# Design review: a nanobody against GmhB

The target is GmhB, the D-glycero-D-manno-heptose 1,7-bisphosphate phosphatase from Nostocales.

Target sequence: MKSLEDAIAEQQYTLELIPQLEAVYFCPDMKGLVVYRVTRNDAVKLADHTPDGEFLEEKFRYRKPGAGMIFRASIDFDIDLTKSWMIGDRDEDEKAAKAAGVNFMPAEIWHMRFTPGMYEIRQATQSQLEFLEGINLN

Starting nanobody, numbered sequentially rather than by an antibody scheme: QVQLVESGGGLVQAGGSLRLSCAASGFIVRKQLMYWYRQAPGKEREWVAAIFGGPYPAEYADSVKGRFTISRDNAKNTVYLQMNSLKPEDTAVYYCYVYDNGKYWGQGTQVTVSA

Structure prediction before any mutation:
Amino acid sequence: MKSLEDAIAEQQYTLELIPQLEAVYFCPDMKGLVVYRVTRNDAVKLADHTPDGEFLEEKFRYRKPGAGMIFRASIDFDIDLTKSWMIGDRDEDEKAAKAAGVNFMPAEIWHMRFTPGMYEIRQATQSQLEFLEGINLN
Amino acid sequence: QVQLVESGGGLVQAGGSLRLSCAASGFIVRKQLMYWYRQAPGKEREWVAAIFGGPYPAEYADSVKGRFTISRDNAKNTVYLQMNSLKPEDTAVYYCYVYDNGKYWGQGTQVTVSA
């Protein structure tokens, strides 16, 4: 099992490789009660509900399908979740997005954004198509 | 240092209303997930409501949805729980909770709802 320090260093390396990322959030515990935020400058434990937080509803848990990480990010960066998108490839990603009220984009459709017509074949929703059209105009 | 102080509890007849306050110091309420929990005698603490930063709606346990409203006053650094249509089952000690570089619970405020 990776140490906490190893996990933090791995995420800081990811941030160095991808300048467009602002932060990485991760949950090191199986119950979804703990969350860390990593930036290029620091790593901070943002929440720890163990053990008393066993009352925390699944929606607020930091493991998907809980939306806890999404809520923490929205607080930290003043994000309007109704105008934001989450990209994911798993069922629990979409469930977390729904629980948070953020728009969801399947990773498969996101990866096809430069291949005209393919996302119509994949049953993309109208809102997904409109978002993709908007980012291509800018 | 972080401190949470609840107030506003008391004795009320069924169907009545109470407003609880959680005055916070040592952190900024707008920047945190703030929670109300309650504990009835002989039972485990249970979640009641949560309020997030930004313009996002508050969340409620099913047992209180439609009757309780959580809100905050950022200028006073205070979170509120407005409790309407109270039932004897709402009788409990009510606590506010936050994690801010440590776990913090208030002392609690007793709410007693008589038939």

Every structure and every effect on binding described here is computed, and none is measured.

## 1. L33I

With L33I in place, the binder is predicted to outperform the starting design by a wide margin, and the substitution is carried forward. In CDR1, Leu33 lies against the target's Arg72, whereas Ile33 meets its Ile75. Binder Tyr35, Tyr37 and Phe52 gain contacts with target Phe60, the Phe55 backbone and Ile75, respectively, while binder Tyr56 leaves target Ser74 and Leu81. The β-branched side chain may seat the binder better on this hydrophobic surface.

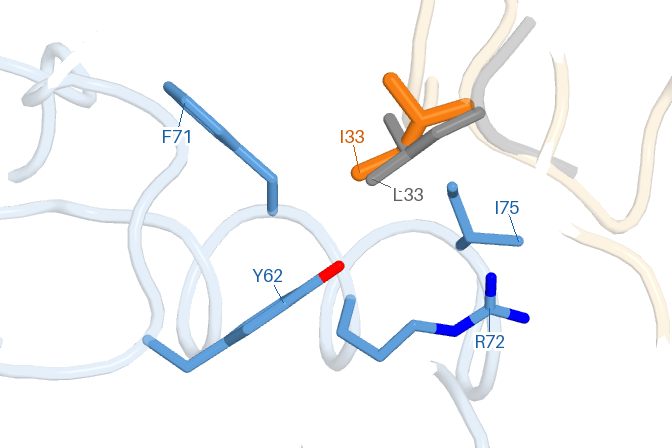
L33I, with the old side chain in gray, the new one in orange and target Tyr62, Phe71, Arg72 and Ile75 in blue. These views use one predicted model apiece and draw its polar contacts as dashes; the discussion ignores those that don't recur across predictions.

## 2. M34I, F52V and P55R

For M34I, F52V and P55R, the computed verdict is a gain, and all three are kept. In CDR2, Arg55 retains proline's contact with target Asp80 and adds a salt bridge to target Asp78. The smaller Val52 stays on the target's Phe71 but gives up Ile75, and binder residue 34 has no stable contact in either form. A positive charge beside two aspartates is a plausible benefit, though its share is not isolated.

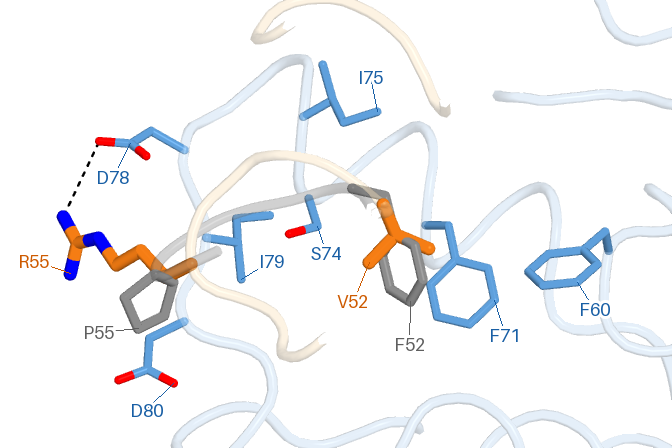
F52V and P55R near target Phe71, Ile75, Asp78 and Asp80.

## 3. Y97D

Following Y97D, the target is expected to be bound far worse than by the best design so far. Tyr97 in CDR3 hydrogen-bonds to the target's His49 and rests against both His49 and Phe55. Aspartate keeps none of this, and binder Lys103 also loses its hold on that histidine. A short, charged side chain probably cannot fill the space beside these rings.

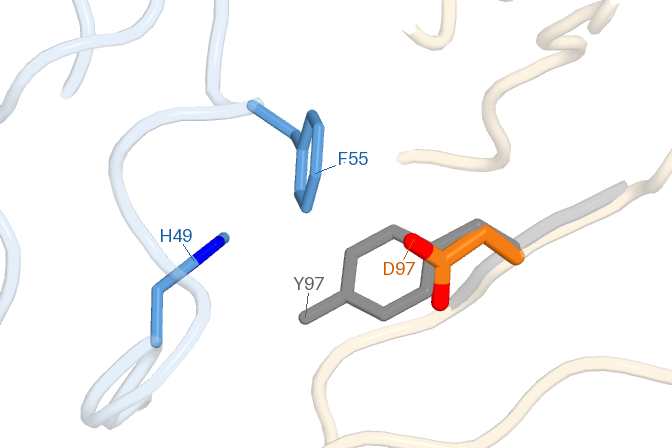
Y97D beside target His49 and Phe55.

## 4. A50V, Y97M and K103Q

With A50V, Y97M and K103Q, predicted binding suffers badly. In CDR3, Met97 loses the tyrosine's contacts, and Gln103 merely touches target Thr50, where lysine hydrogen-bonds to the backbone of target His49, Thr50 and Pro51. Val50 in CDR2 meets target Phe60, as alanine does. The lost hydrogen bonds may matter, but any of the three substitutions could contribute.

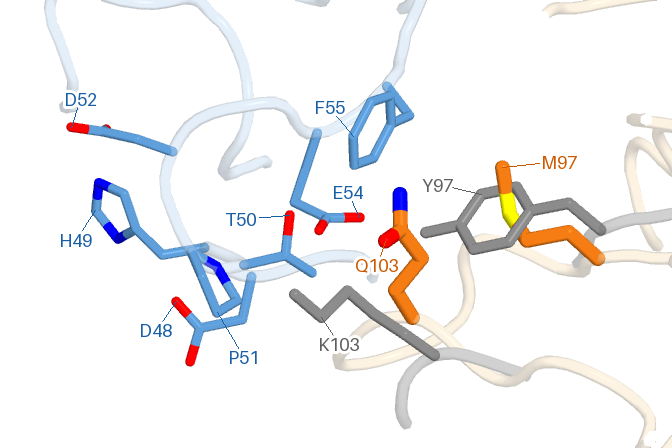
K103Q and Y97M near target His49, Thr50, Pro51 and Phe55.

## 5. Q32P, Y97F and Y99Q

Carrying Q32P, Y97F and Y99Q, the binder is predicted to fall far short of the best design so far. The mutant cannot be placed reliably on the target, so its contacts are unknown. Before the change, binder Gln32 and Tyr97 hydrogen-bond to target Arg72 and His49, and binder Tyr99 lies along target Leu46 to His49. Disturbing CDR1 and CDR3 together may remove too much support.

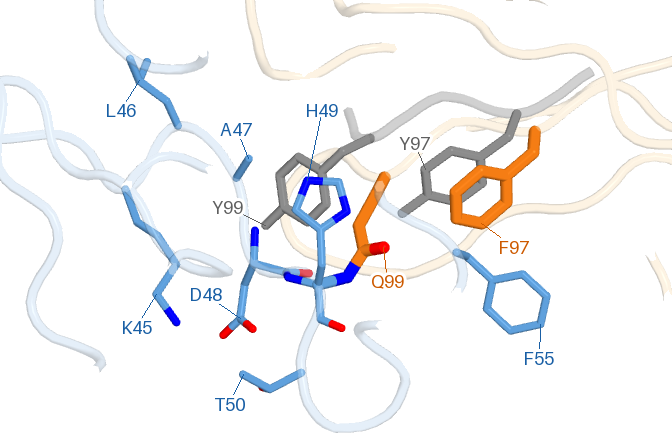
Y99Q and Y97F with target Lys45 to Thr50 and Phe55.

## 6. Y56G

The predicted verdict on Y56G is a gain, and the glycine is carried forward. Tyr56 in CDR2 touches the target's Phe71, Leu81 and Ala100 and hydrogen-bonds to the Ala100 backbone. Glycine makes no lasting contact, and binder Arg55 leaves target Asp80, but binder Pro57 now reaches target Phe71. The contacts alone do not explain the gain; perhaps the loop settles more comfortably without the ring.

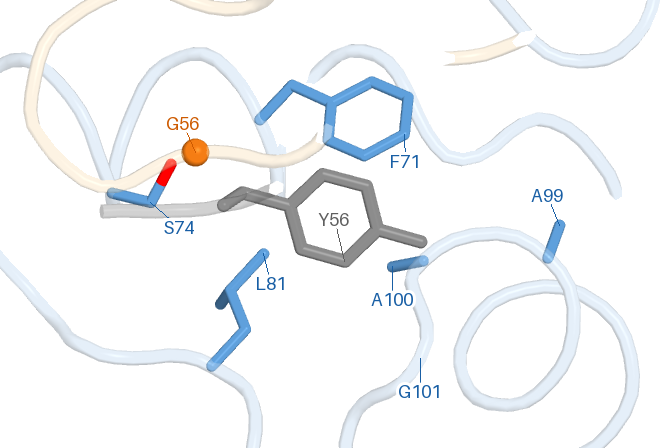
Y56G near target Phe71, Leu81 and Ala100.

## 7. Q32E, G54R and R55V

After Q32E, G54R and R55V, the target is expected to be held less well than by the best design so far. Binder Glu32 turns a hydrogen bond with target Arg72 into a salt bridge, and binder Arg54 forms another with target Asp78. However, binder Arg30 loses its bridge to that aspartate, and Val55 trades arginine's grip on it for contact with target Asp80. The new charge pairs apparently do not compensate.

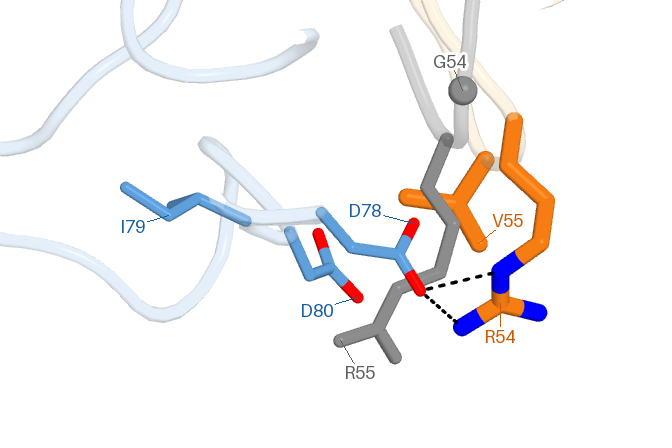
R55V and G54R beside target Asp78, Ile79 and Asp80.

## 8. R30S, I33P and D100Y

Modelled binding suffers under R30S, I33P and D100Y. In CDR1, Ser30 loses the salt bridge to target Asp78, and Pro33 touches target Ile75, whereas Ile33 by now rests on target Phe60. Binder residue 100 has no consistent contact before or after. The missing charge and proline's backbone constraint are both possible causes.

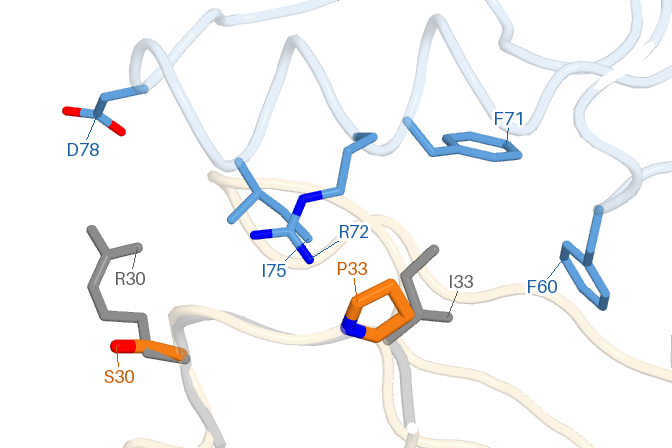
I33P and R30S near target Phe60, Ile75 and Asp78.

## 9. R55Y, Y97F and K103L

With R55Y, Y97F and K103L in place, the binder is predicted to underperform the best design so far. Binder Tyr55 lies along target Asp78 to Asp80 without a salt bridge, and binder Leu103 exchanges backbone hydrogen bonds for contact with target Thr50 and Asp52. The binder's Phe97 no longer engages target His49 or Phe55. Each substitution removes polar bonding, which suggests that packing is a poor replacement at one or more of these sites.

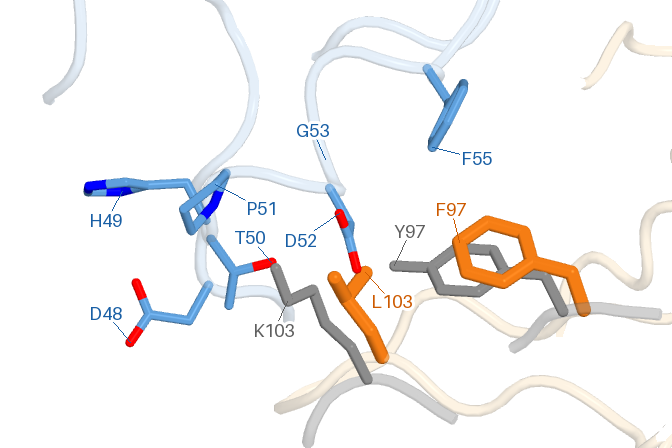
K103L and Y97F near target His49, Thr50, Asp52 and Phe55.

## 10. V52F, G53Q and G54R

For V52F, G53Q and G54R, the computed verdict is a large loss. No trustworthy bound arrangement emerges. In the best design so far, binder Val52 sits on target Phe71 and Ile75, and the two CDR2 glycines just graze the surface around Ile75. Three larger side chains may crowd the loop, although earlier designs accommodate Phe52.

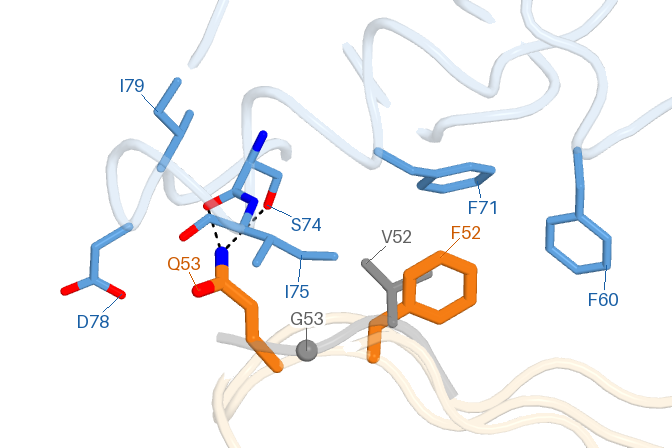
V52F and G53Q with target Phe60, Phe71, Ile75 and Asp78.

## 11. E59L

Following E59L, the target is expected to be bound about as well as by the best design so far, which keeps Glu59. At the end of CDR2, leucine gives up the salt bridge to the target's Lys59 but preserves contact with its Phe60 and Phe71. Binder Trp47 picks up a contact with that lysine. The charge pair therefore appears dispensable.

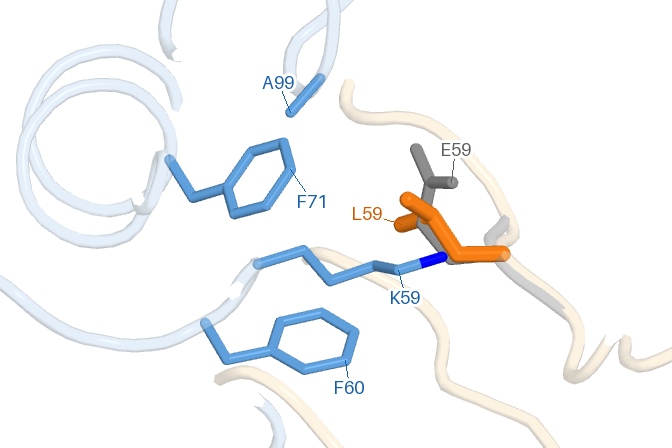
E59L beside target Lys59, Phe60 and Phe71.

## 12. A50V

With A50V alone, predicted binding suffers severely. Both side chains touch target Phe60, but with valine, binder Tyr35 loses that ring, and binder Tyr37 and Tyr97 lose their hydrogen bonds to the target's Phe55 backbone and His49. The added bulk probably wedges a close fit apart. It could also account for much of the loss in mutant 4.

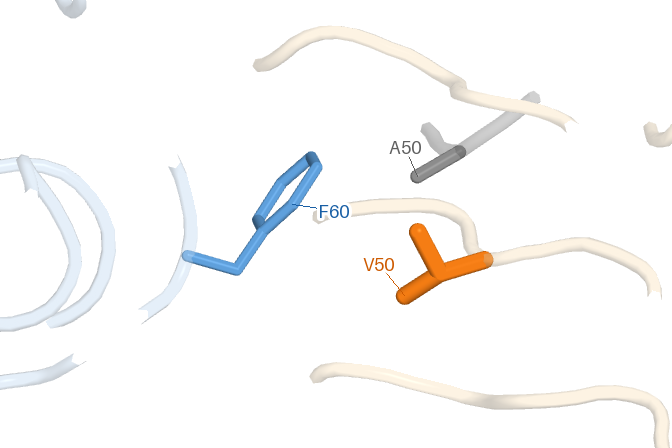
A50V against target Phe60.

## 13. V52I

With V52I in place, the binder roughly matches the best design so far in predicted binding, and Val52 stays. Isoleucine covers the same target residues, Phe71 and Ile75, and binder Ile33 gains a contact with the latter. This CDR2 site seems to have room for an extra carbon without rewarding it.

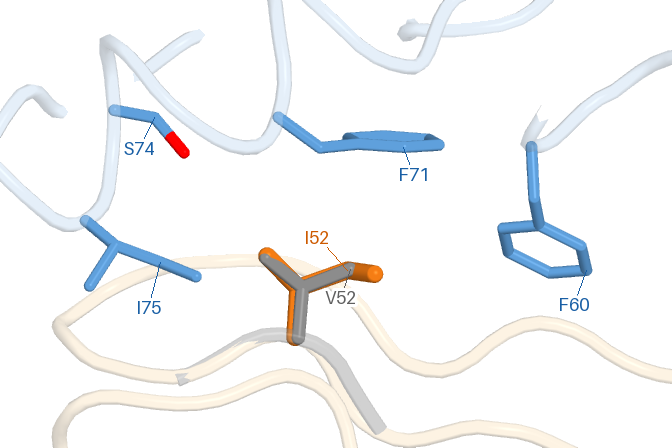
V52I beside target Phe71 and Ile75.

## 14. Y35L, G53P and R55Y

The predicted verdict on Y35L, G53P and R55Y is a heavy loss. In CDR1, Leu35 keeps the target's Phe60 but no longer reaches its Leu56. In CDR2, Pro53 presses on target Ile75, and Tyr55 again forfeits the salt bridge and hydrogen bond to target Asp78. Binder Lys31 and Lys103 also lose hydrogen bonding, so the damage is widespread and cannot be assigned to one substitution.

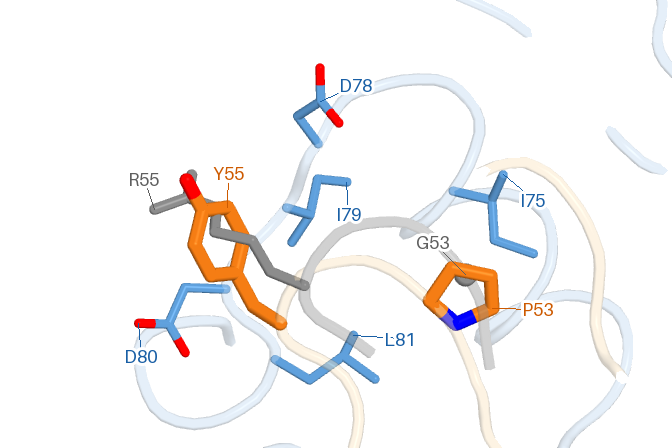
R55Y and G53P near target Ile75 and Asp78 to Leu81.

## 15. I33F

After I33F, the target is expected to be held far less well than by the best design so far. The CDR1 residue leaves the target's Phe60 for its Tyr62, Phe71, Arg72 and Ile75, and the binder shifts position. Binder Tyr35 and Trp47 come off target Phe60, and binder Tyr37 loses its hydrogen bond. The ring seems to win its own contacts by displacing more useful ones.

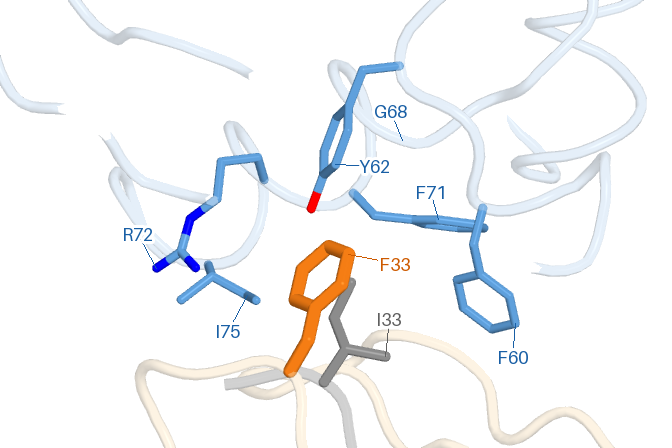
I33F among target Phe60, Tyr62, Phe71, Arg72 and Ile75.

## 16. Y99R

In the case of Y99R, modelled binding suffers. Tyr99 in CDR3 lies along target Leu46 to His49, whereas arginine hydrogen-bonds to the backbone of the target's Leu33 and Asp48 and touches its Leu56. Binder Asp100 gains bonds to target Tyr62 and Arg72, but binder Tyr97 loses target His49 and Phe55. The new polar bonds evidently count for less than the lost tyrosine contacts.

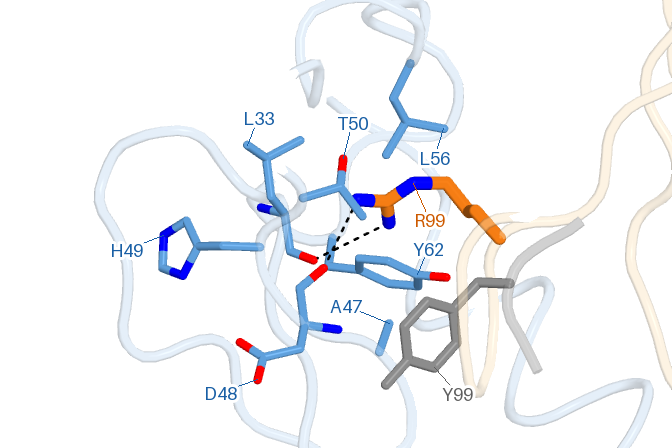
Y99R near target Leu33, Asp48, His49 and Leu56.

## 17. K31E

Carrying K31E, the binder is predicted to roughly match the best design so far, so Lys31 stays. This CDR1 residue hydrogen-bonds to target Arg72 through its own backbone in both forms, which probably explains why reversing the charge matters so little.

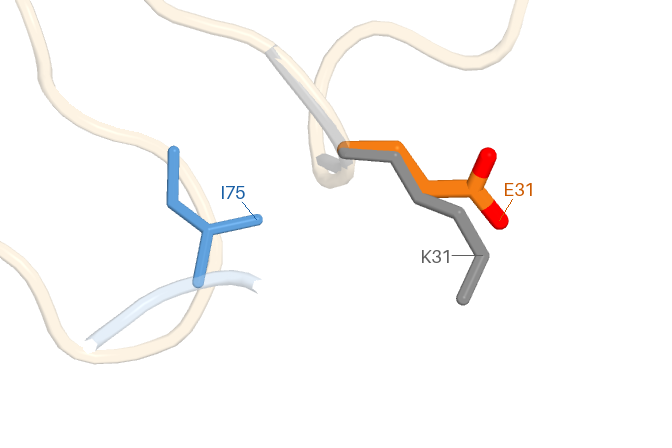
K31E near target Ile75.

## 18. Y99F

For Y99F, the computed verdict is neutral, and Tyr99 stays. Phenylalanine makes the same contacts with target Leu46 to His49. Together with Y99R, this suggests that the ring does the work and the hydroxyl is optional.

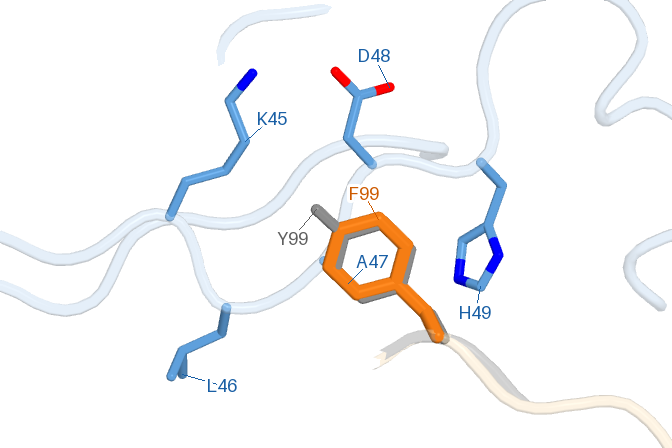
Y99F along target Lys45 to His49.

## The best design and what the target wants

The best design overall is mutant 6, which carries L33I, M34I, F52V, P55R and Y56G and is predicted to bind far better than the starting nanobody.

Final sequence: QVQLVESGGGLVQAGGSLRLSCAASGFIVRKQIIYWYRQAPGKEREWVAAIVGGRGPAEYADSVKGRFTISRDNAKNTVYLQMNSLKPEDTAVYYCYVYDNGKYWGQGTQVTVSA

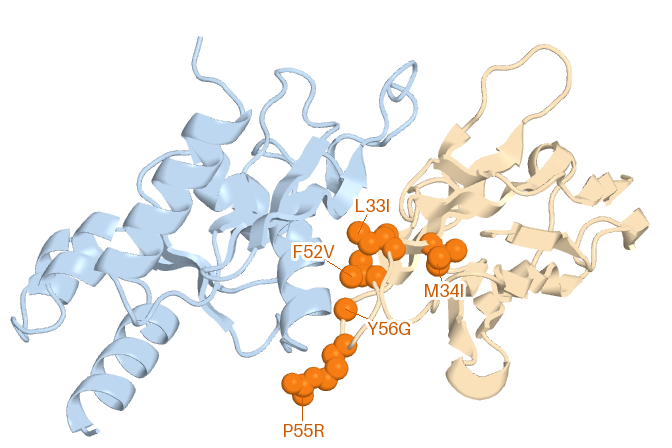
The final complex, with the target in pale blue, the binder in pale orange and the side chains that differ from the start as orange spheres.

The predictions favor compact side chains against the target's hydrophobic Phe60, Phe71 and Ile75. On the binder, that means isoleucine at 33, alanine at 50 and valine or isoleucine at 52, with glycine preferred to tyrosine at 56. Binder Tyr35 and framework Trp47 also cover target Phe60, while framework Tyr37 and Trp105 meet target Phe55.

Along the target's Leu46 to Phe55, they favor a CDR3 with tyrosine at 97 and an aromatic ring at 99. They also lean toward binder Lys103 for hydrogen bonds to the target backbone, and binder Arg30 and Arg55 for salt bridges to target Asp78, though these rest on combined substitutions only. Binder position 31 tolerates glutamate, and 59 tolerates leucine.

The clearest things to avoid in the binder are valine at 50, phenylalanine at 33, aspartate at 97 and, less severely, arginine at 99. Every mutant replacing its Gly53 or Gly54 is also predicted to bind worse, always alongside other changes. Overall, the predictions favor preserving the fit around target His49, Phe55 and Phe60 over adding contacts that disturb it.